Tuning a minibinder against a multidrug transporter

The target is a multidrug transporter from Pseudomonadota, or possibly one domain of it: MPKTVLHLFHADPSSLQTVPALAERILSAPSGELEVYLFGPAERMLADAEQAEFNSQIDALVKSGARVTTCIGIAQQIGAEAAFRSRNLALESAATAFPRFASEGASVISF

The starting minibinder has 84 residues: DEEVEEIARLLVEFYANILKEAGFTLVEKPFFEEDDREYVRARFTDDDGQSITITIFVEDIREMLKNDPGVVEEIQETFEALKS

Backbone model:
Amino acid sequence: MPKTVLHLFHADPSSLQTVPALAERILSAPSGELEVYLFGPAERMLADAEQAEFNSQIDALVKSGARVTTCIGIAQQIGAEAAFRSRNLALESAATAFPRFASEGASVISF
Amino acid sequence: DEEVEEIARLLVEFYANILKEAGFTLVEKPFFEEDDREYVRARFTDDDGQSITITIFVEDIREMLKNDPGVVEEIQETFEALKS
């Protein structure tokens, strides 16, 4: 079963309606494997307390068994590294993560 | 839509730059409709036959443009963050 990566870059409101439904479909499939990789503006939303619904959705994905990874470079720039680790978010640079996705045979959908 | 194509090109170039350091090169950039949705798909391969396919829905690109006139600058700033 191939791995799916949902790459959240901009994560605008209409895109955010699609992501939970797609994640549910992937995790419900036999041997379905999901990773969510957050980058750019979407990663900054993780550090924004005013983005309560977005943050709740991301934390729920972690609890459902998805790997959720954020860019370590951005996390360090905005001072959020420790906070993200405490939420069980993995940290990895995009330069390392995307070649890893390729080695895992993953398909990437960017939002 | 020229603006959508410009953003799609920038995003594909961004991924190409990330993957180039690991030996991946762009193979194709087709533009398809699937299930009443339009998308851009870029496929990258290395010399060992590993591949990665990245799909971006045109609807999401249009939403980026609608909500963020500075999205080109944000893509470029995000790329600069990878250098750390």

At the site, binder strand 4 pairs with the backbone of target Val108 and Ser110. Helix 1 lies against target Phe98 and Pro99, helix 2 meets target His10 and Asp12, and helix 3 covers target Phe9 and Phe39. All structures and binding effects here are computed, not measured, and may be mistaken.

Each round alters the incumbent, the best design so far, and its swaps are kept only if it ranks better. Swapped residues are the binder's, and the residues they touch are the target's.

1. Glu63 in helix 2 rests against Asp12, and Leu82 in helix 3 against Phe39. What do p.Glu63Ile and p.Leu82Val do? Predicted binding is about the same. Ile63 additionally reaches Ser14 and Ser15, and Val82 still meets Phe39, so wider contact alone need not help.

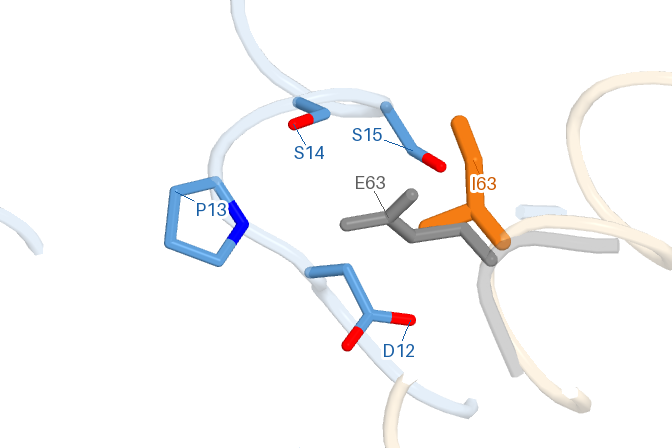
Close-up of p.Glu63Ile, with the old side chain gray, the new one orange and target Asp12, Ser14 and Ser15 blue. These views use one predicted model apiece and draw its polar contacts as dashes; the description keeps to bonds found in a majority of the models.

2. With Gln50 of strand 4 lying against Ser103 and Glu63 against Asp12, how do p.Gln50Met and p.Glu63Leu fare? The design ranks worse. Both contacts survive, and Leu63 adds Ser14. Greasy side chains may suit these polar partners poorly, though isoleucine at 63 is tolerated in round 1.

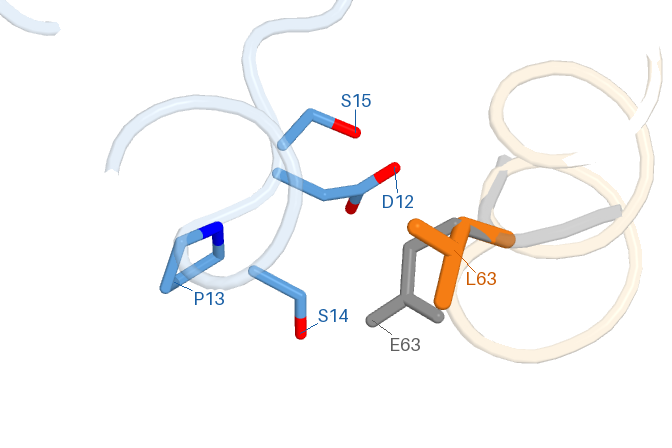
Close-up of p.Glu63Leu with target Asp12 and Ser14.

3. In helix 3, Thr78 touches Phe9 and Phe39, while Ala81 only grazes Gln77. What follows from p.Thr78Ser and p.Ala81Tyr? The pair is predicted to boost binding and enters the incumbent. Tyr81 lies against Phe39, Ile74 and Gln77, hydrogen-bonding to the last, while Ser78 keeps only Phe39. Binder Leu82 trades Phe39 for a backbone bond to Ala95. The ring plausibly fills unused space, but neither swap is tested alone.

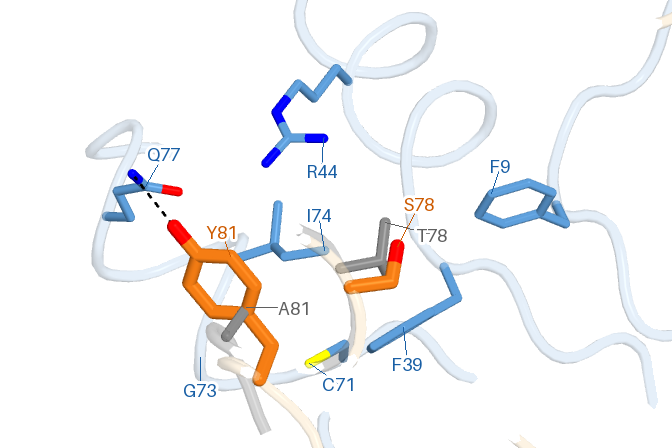
The swaps p.Ala81Tyr and p.Thr78Ser with target Phe9, Phe39, Ile74 and Gln77.

4. Gln50 now hydrogen-bonds to the Ser103 backbone, and Val71 in helix 3 brushes His10. How do p.Gln50Asp and p.Val71Thr compare? By the model, binding is less likely. Thr71 stays marginal, and Asp50 loses the bond, perhaps because aspartate is shorter and lacks an amide donor.

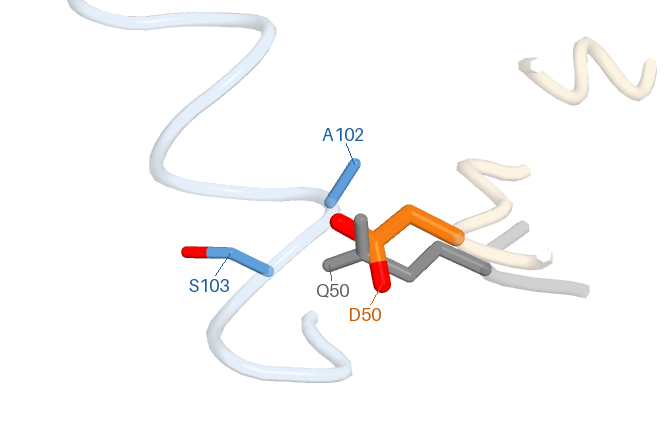
Close-up of p.Gln50Asp with target Ala102 and Ser103.

5. Ile52 in strand 4 nestles among Phe101, Ala102 and Val108, and Asn67 in helix 2 hydrogen-bonds to Asp12. What about p.Ile52Trp with p.Asn67Lys? This ranks far worse, and the binder cannot be placed reliably. Tryptophan may be too bulky here, although replacing Asn67 could also matter.

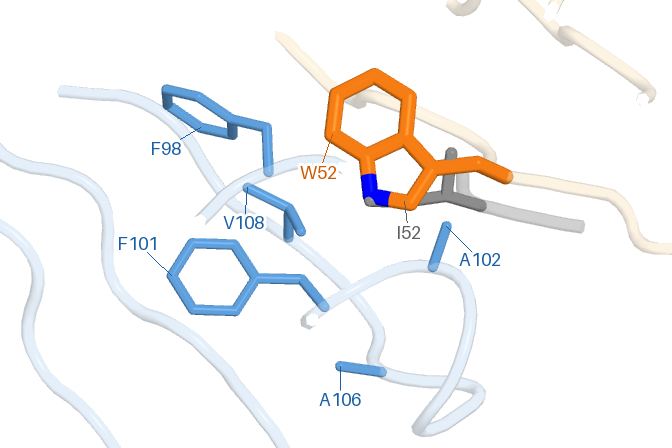
Close-up of p.Ile52Trp with target Phe101, Ala102 and Val108.

6. Leu82 bonds to Ala95 through its backbone, and terminal Ser84 skims Gly73 and its neighbours. Do p.Leu82Gln and p.Ser84Asn shift the ranking? It stays about level. The Ala95 bond goes and Asn84 makes a backbone bond to Gly73, possibly an even trade.

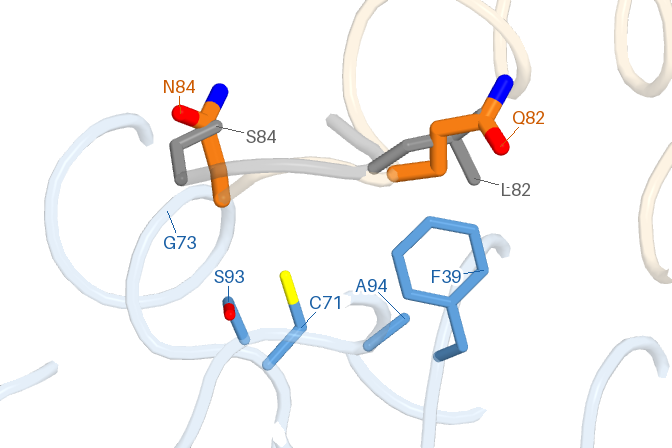
The swaps p.Ser84Asn and p.Leu82Gln with target Phe39, Gly73 and Ala94.

7. Loop residue Phe24 leans on Ala102, while Glu63 touches Asp12 and hydrogen-bonds to Ser14. What comes of p.Phe24Arg and p.Glu63Asp? They are predicted to diminish binding. Both keep those partners, but binder Ile54 loses Phe98 and Tyr81 loses its bond to Gln77, among other shifts. Charged arginine may cover nonpolar Ala102 less well than a ring does.

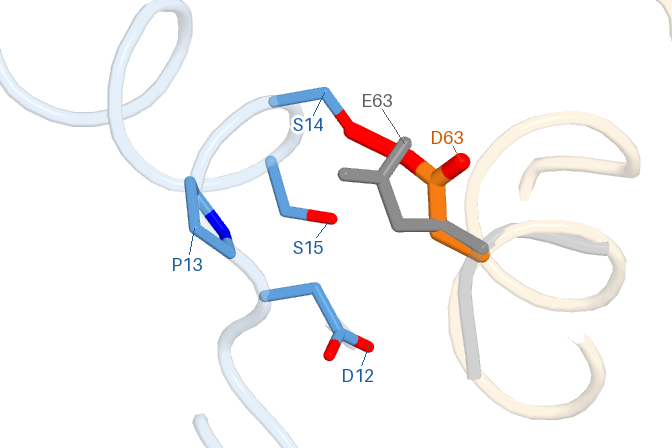
Close-up of p.Glu63Asp with target Asp12 and Ser14.

8. Phe14 in helix 1 touches Phe39, as does Tyr81, which also bonds to Gln77. Where do p.Phe14Ile and p.Tyr81Phe leave the design? It roughly ties with the incumbent. Ile14 moves to Phe9, and Phe81 keeps the ring contacts and adds Gly73 without the hydrogen bond. This suggests the ring matters more than its hydroxyl.

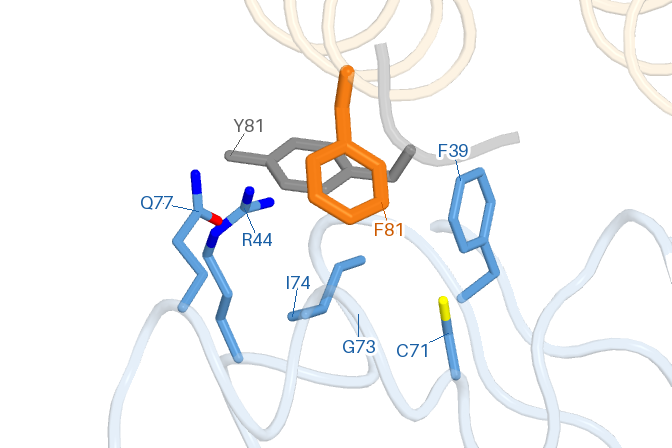
Close-up of p.Tyr81Phe with target Phe39, Gly73, Ile74 and Gln77.

9. Val71 hardly reaches His10, and loop residue Lys83 only skirts Ser93 and Ala95. What is the effect of p.Val71Gln and p.Lys83Arg? Modelled binding is essentially unchanged. Gln71 meets Pro41, Arg83 finds no lasting partner, and binder Asp68 lets go of His10, so gains and losses may cancel.

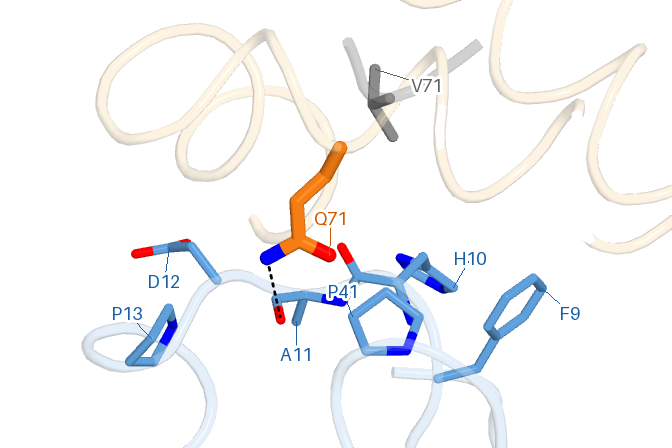
Close-up of p.Val71Gln with target His10 and Pro41.

10. Phe24 covers Ala102, and Met64 in helix 2 lies against His10. How does p.Phe24Arg do alongside p.Met64Glu? The design is far less likely to bind, by the model, and has no trustworthy placement. The drop exceeds that of round 7, which shares Arg24, hinting that burying a carboxylate near target His10 and Asp12 is costly.

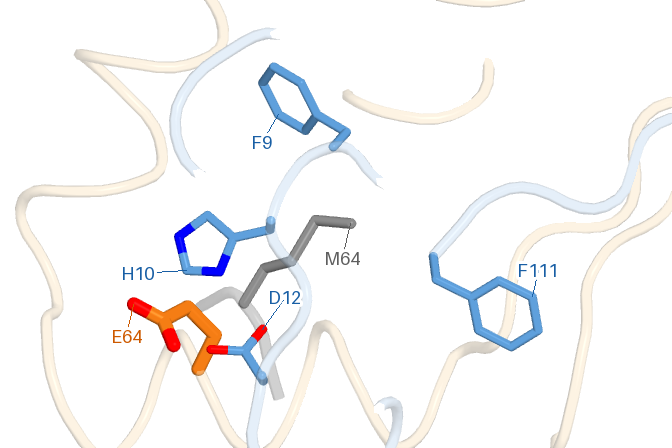
The p.Met64Glu variant laid onto the earlier design's pose, with target His10 and Asp12.

11. Tyr15 in helix 1 hydrogen-bonds to His7 and Ser110, and Ile54 in strand 4 presses against Phe98 and Val108. What happens with p.Tyr15Phe and p.Ile54Ser? They are predicted to diminish binding sharply. Phe15 still touches His7 and Phe98 but makes neither bond, and Ser54 scarcely reaches the target. Both losses probably contribute, in unknown shares.

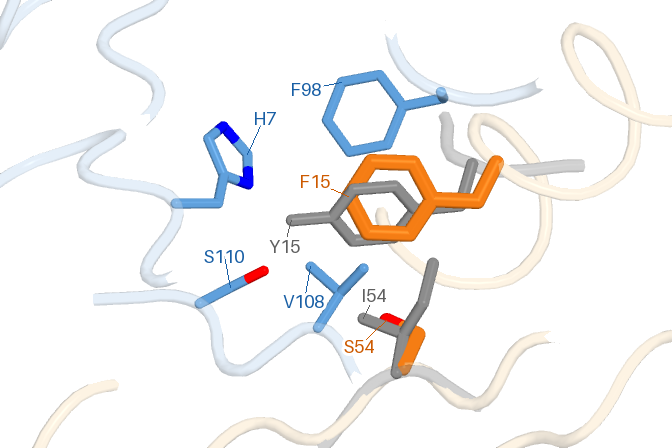
The swaps p.Tyr15Phe and p.Ile54Ser with target His7, Phe98, Val108 and Ser110.

12. Tyr81 spans Phe39, Ile74 and Gln77, while Ser84 sits loosely near Gly73. How do p.Tyr81Arg and p.Ser84Thr rank? They rank worse. Arg81 bonds to Gln77 but gives up the packing, and Thr84 has no stable contact. Like round 8, this points to the ring as the useful part.

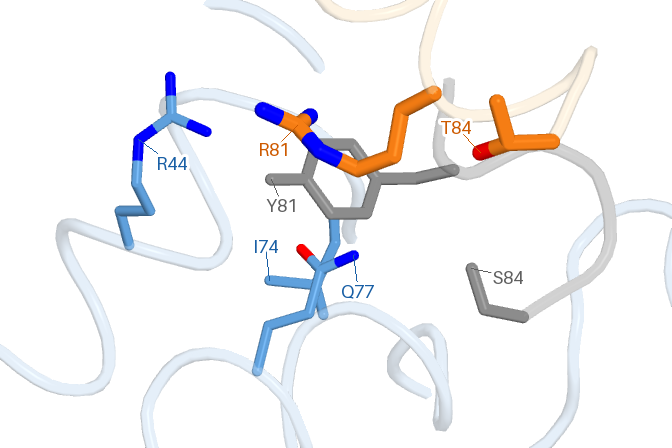
The swaps p.Tyr81Arg and p.Ser84Thr, the old binder laid onto the new pose, with target Arg44, Ile74 and Gln77.

13. Ile18 in helix 1 touches Ala94 and Phe98, and Phe24 touches Ala102. What do p.Ile18Ala and p.Phe24Tyr bring? The model finds binding more likely, and both join the incumbent. Each keeps its partners, and binder Leu82 gains a backbone bond to Ala94. A smaller residue at 18 may let the binder settle closer, but the contacts leave the cause unclear.

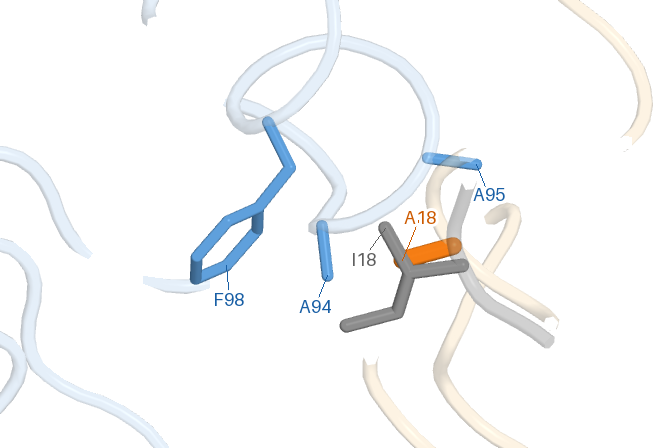
Close-up of p.Ile18Ala with target Ala94, Ala95 and Phe98.

14. Gln50 now bonds to the Ala102 backbone, and Ile52 still meets Phe101, Ala102 and Val108. How do p.Gln50Phe and p.Ile52Leu fare? The ranking holds about steady. Phe50 exchanges the bond for contact with Ser103, and Leu52 adds Phe98. Leucine, the same size as isoleucine, appears to fit.

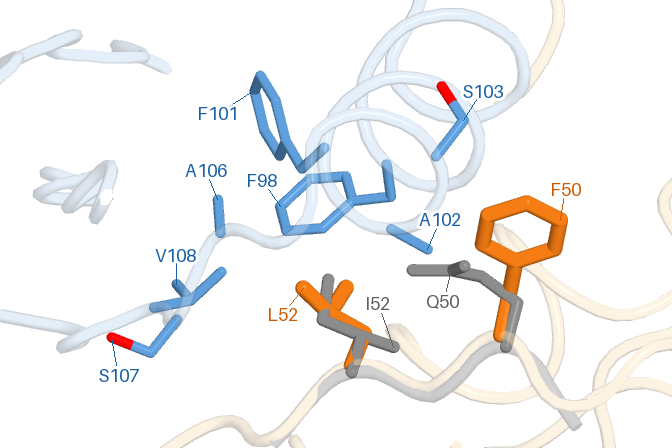
The swaps p.Ile52Leu and p.Gln50Phe with target Phe98, Phe101, Ser103 and Val108.

15. On strand 4, Ser51 grazes Ala102, and Thr55 pairs with Val108 and Ser110. What follows from p.Ser51Asp and p.Thr55Asp? Predicted binding is much the same, as are the contacts. The bonds at 55 run between backbones, which probably explains the tolerance.

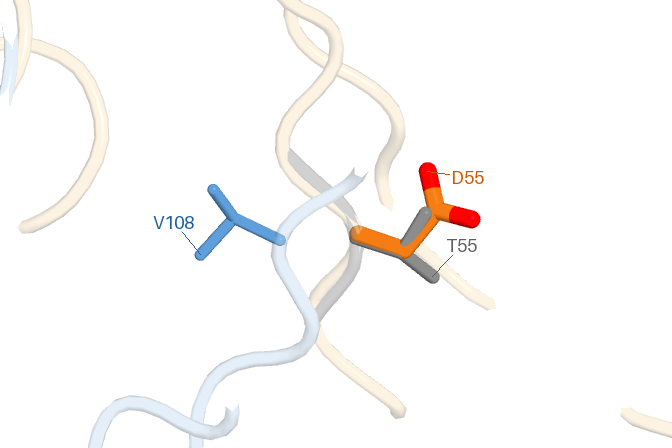
Close-up of p.Thr55Asp with target Val108.

16. Arg62 in helix 2 has no regular partner, and Glu74 in helix 3 now only brushes Phe9, His10 and Pro41. What about p.Arg62Asn with p.Glu74Tyr? The design ranks better and becomes the incumbent. Tyr74 lies against all three plus Gly40, and hydrogen-bonds to the Phe9 backbone. Asn62 stays out of contact, so the ring is the likelier cause, though it is not tested alone.

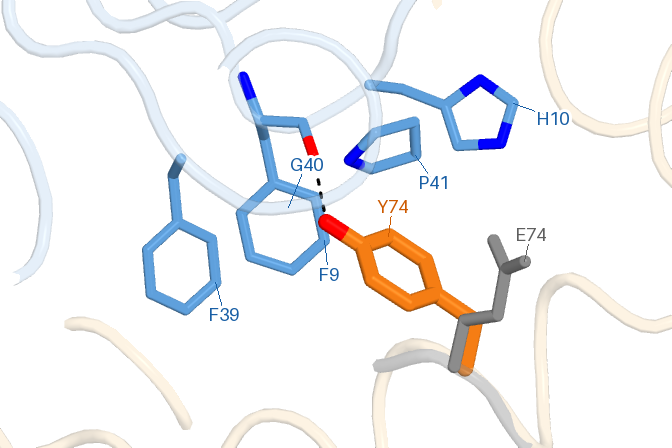
Close-up of p.Glu74Tyr with target Phe9, His10, Gly40 and Pro41.

17. Thr55 pairs with Val108 and Ser110, and farther along strand 4 Phe57 rests on Ile109. What do p.Thr55Leu and p.Phe57Leu do? They are predicted to diminish binding greatly. Leu55 keeps the backbone bonds, but Leu57 loses Ile109, and binder Leu11 and Phe14 lose Phe9. Since position 55 tolerates aspartate, the missing ring is the main suspect, though Leu55 may contribute.

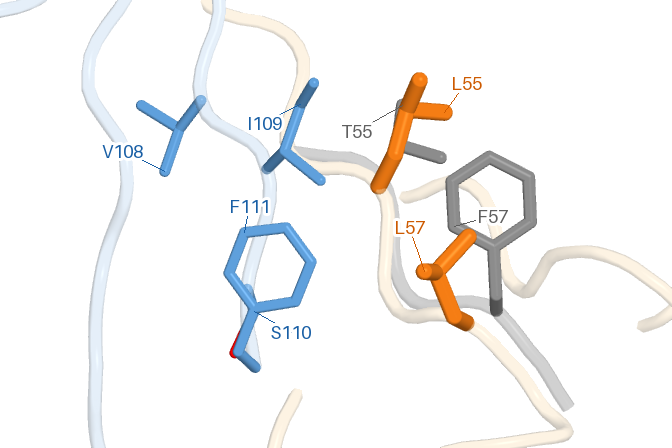
The swaps p.Thr55Leu and p.Phe57Leu with target Val108, Ile109, Ser110 and Phe111.

The best design comes from round 16 and carries p.Ile18Ala, p.Phe24Tyr, p.Arg62Asn, p.Glu74Tyr, p.Thr78Ser and p.Ala81Tyr. It ranks far better than the start, with a confidently predicted interface: DEEVEEIARLLVEFYANALKEAGYTLVEKPFFEEDDREYVRARFTDDDGQSITITIFVEDINEMLKNDPGVVEYIQESFEYLKS

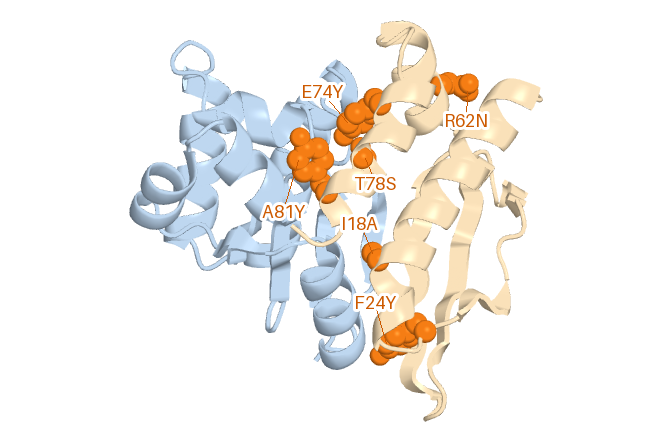
The final complex, target pale blue and binder pale orange, with side chains that differ from the start as orange spheres.

For this target, the predictions favor backbone pairing from binder positions 53 and 55 to target Val108 and Ser110, flanked by hydrophobic side chains: medium aliphatics at 52 and 54, and a ring at 57. They also favor keeping binder Tyr15 for its bonds to target His7 and Ser110, and binder Met64 against target His10.

Around that core, they favor aromatic rings at binder positions 24, 74 and 81, facing target Ala102, the Phe9 and Pro41 loops, and the Phe39 and Ile74 patch respectively. Small residues at binder 18 and 78 accompany those gains.

Because every round pairs two swaps, the warnings are inferences. The predictions disfavor binders with tryptophan at 52, serine at 54, leucine at 57, phenylalanine at 15, glutamate at 64, methionine or aspartate at 50, or arginine at 24 or 81.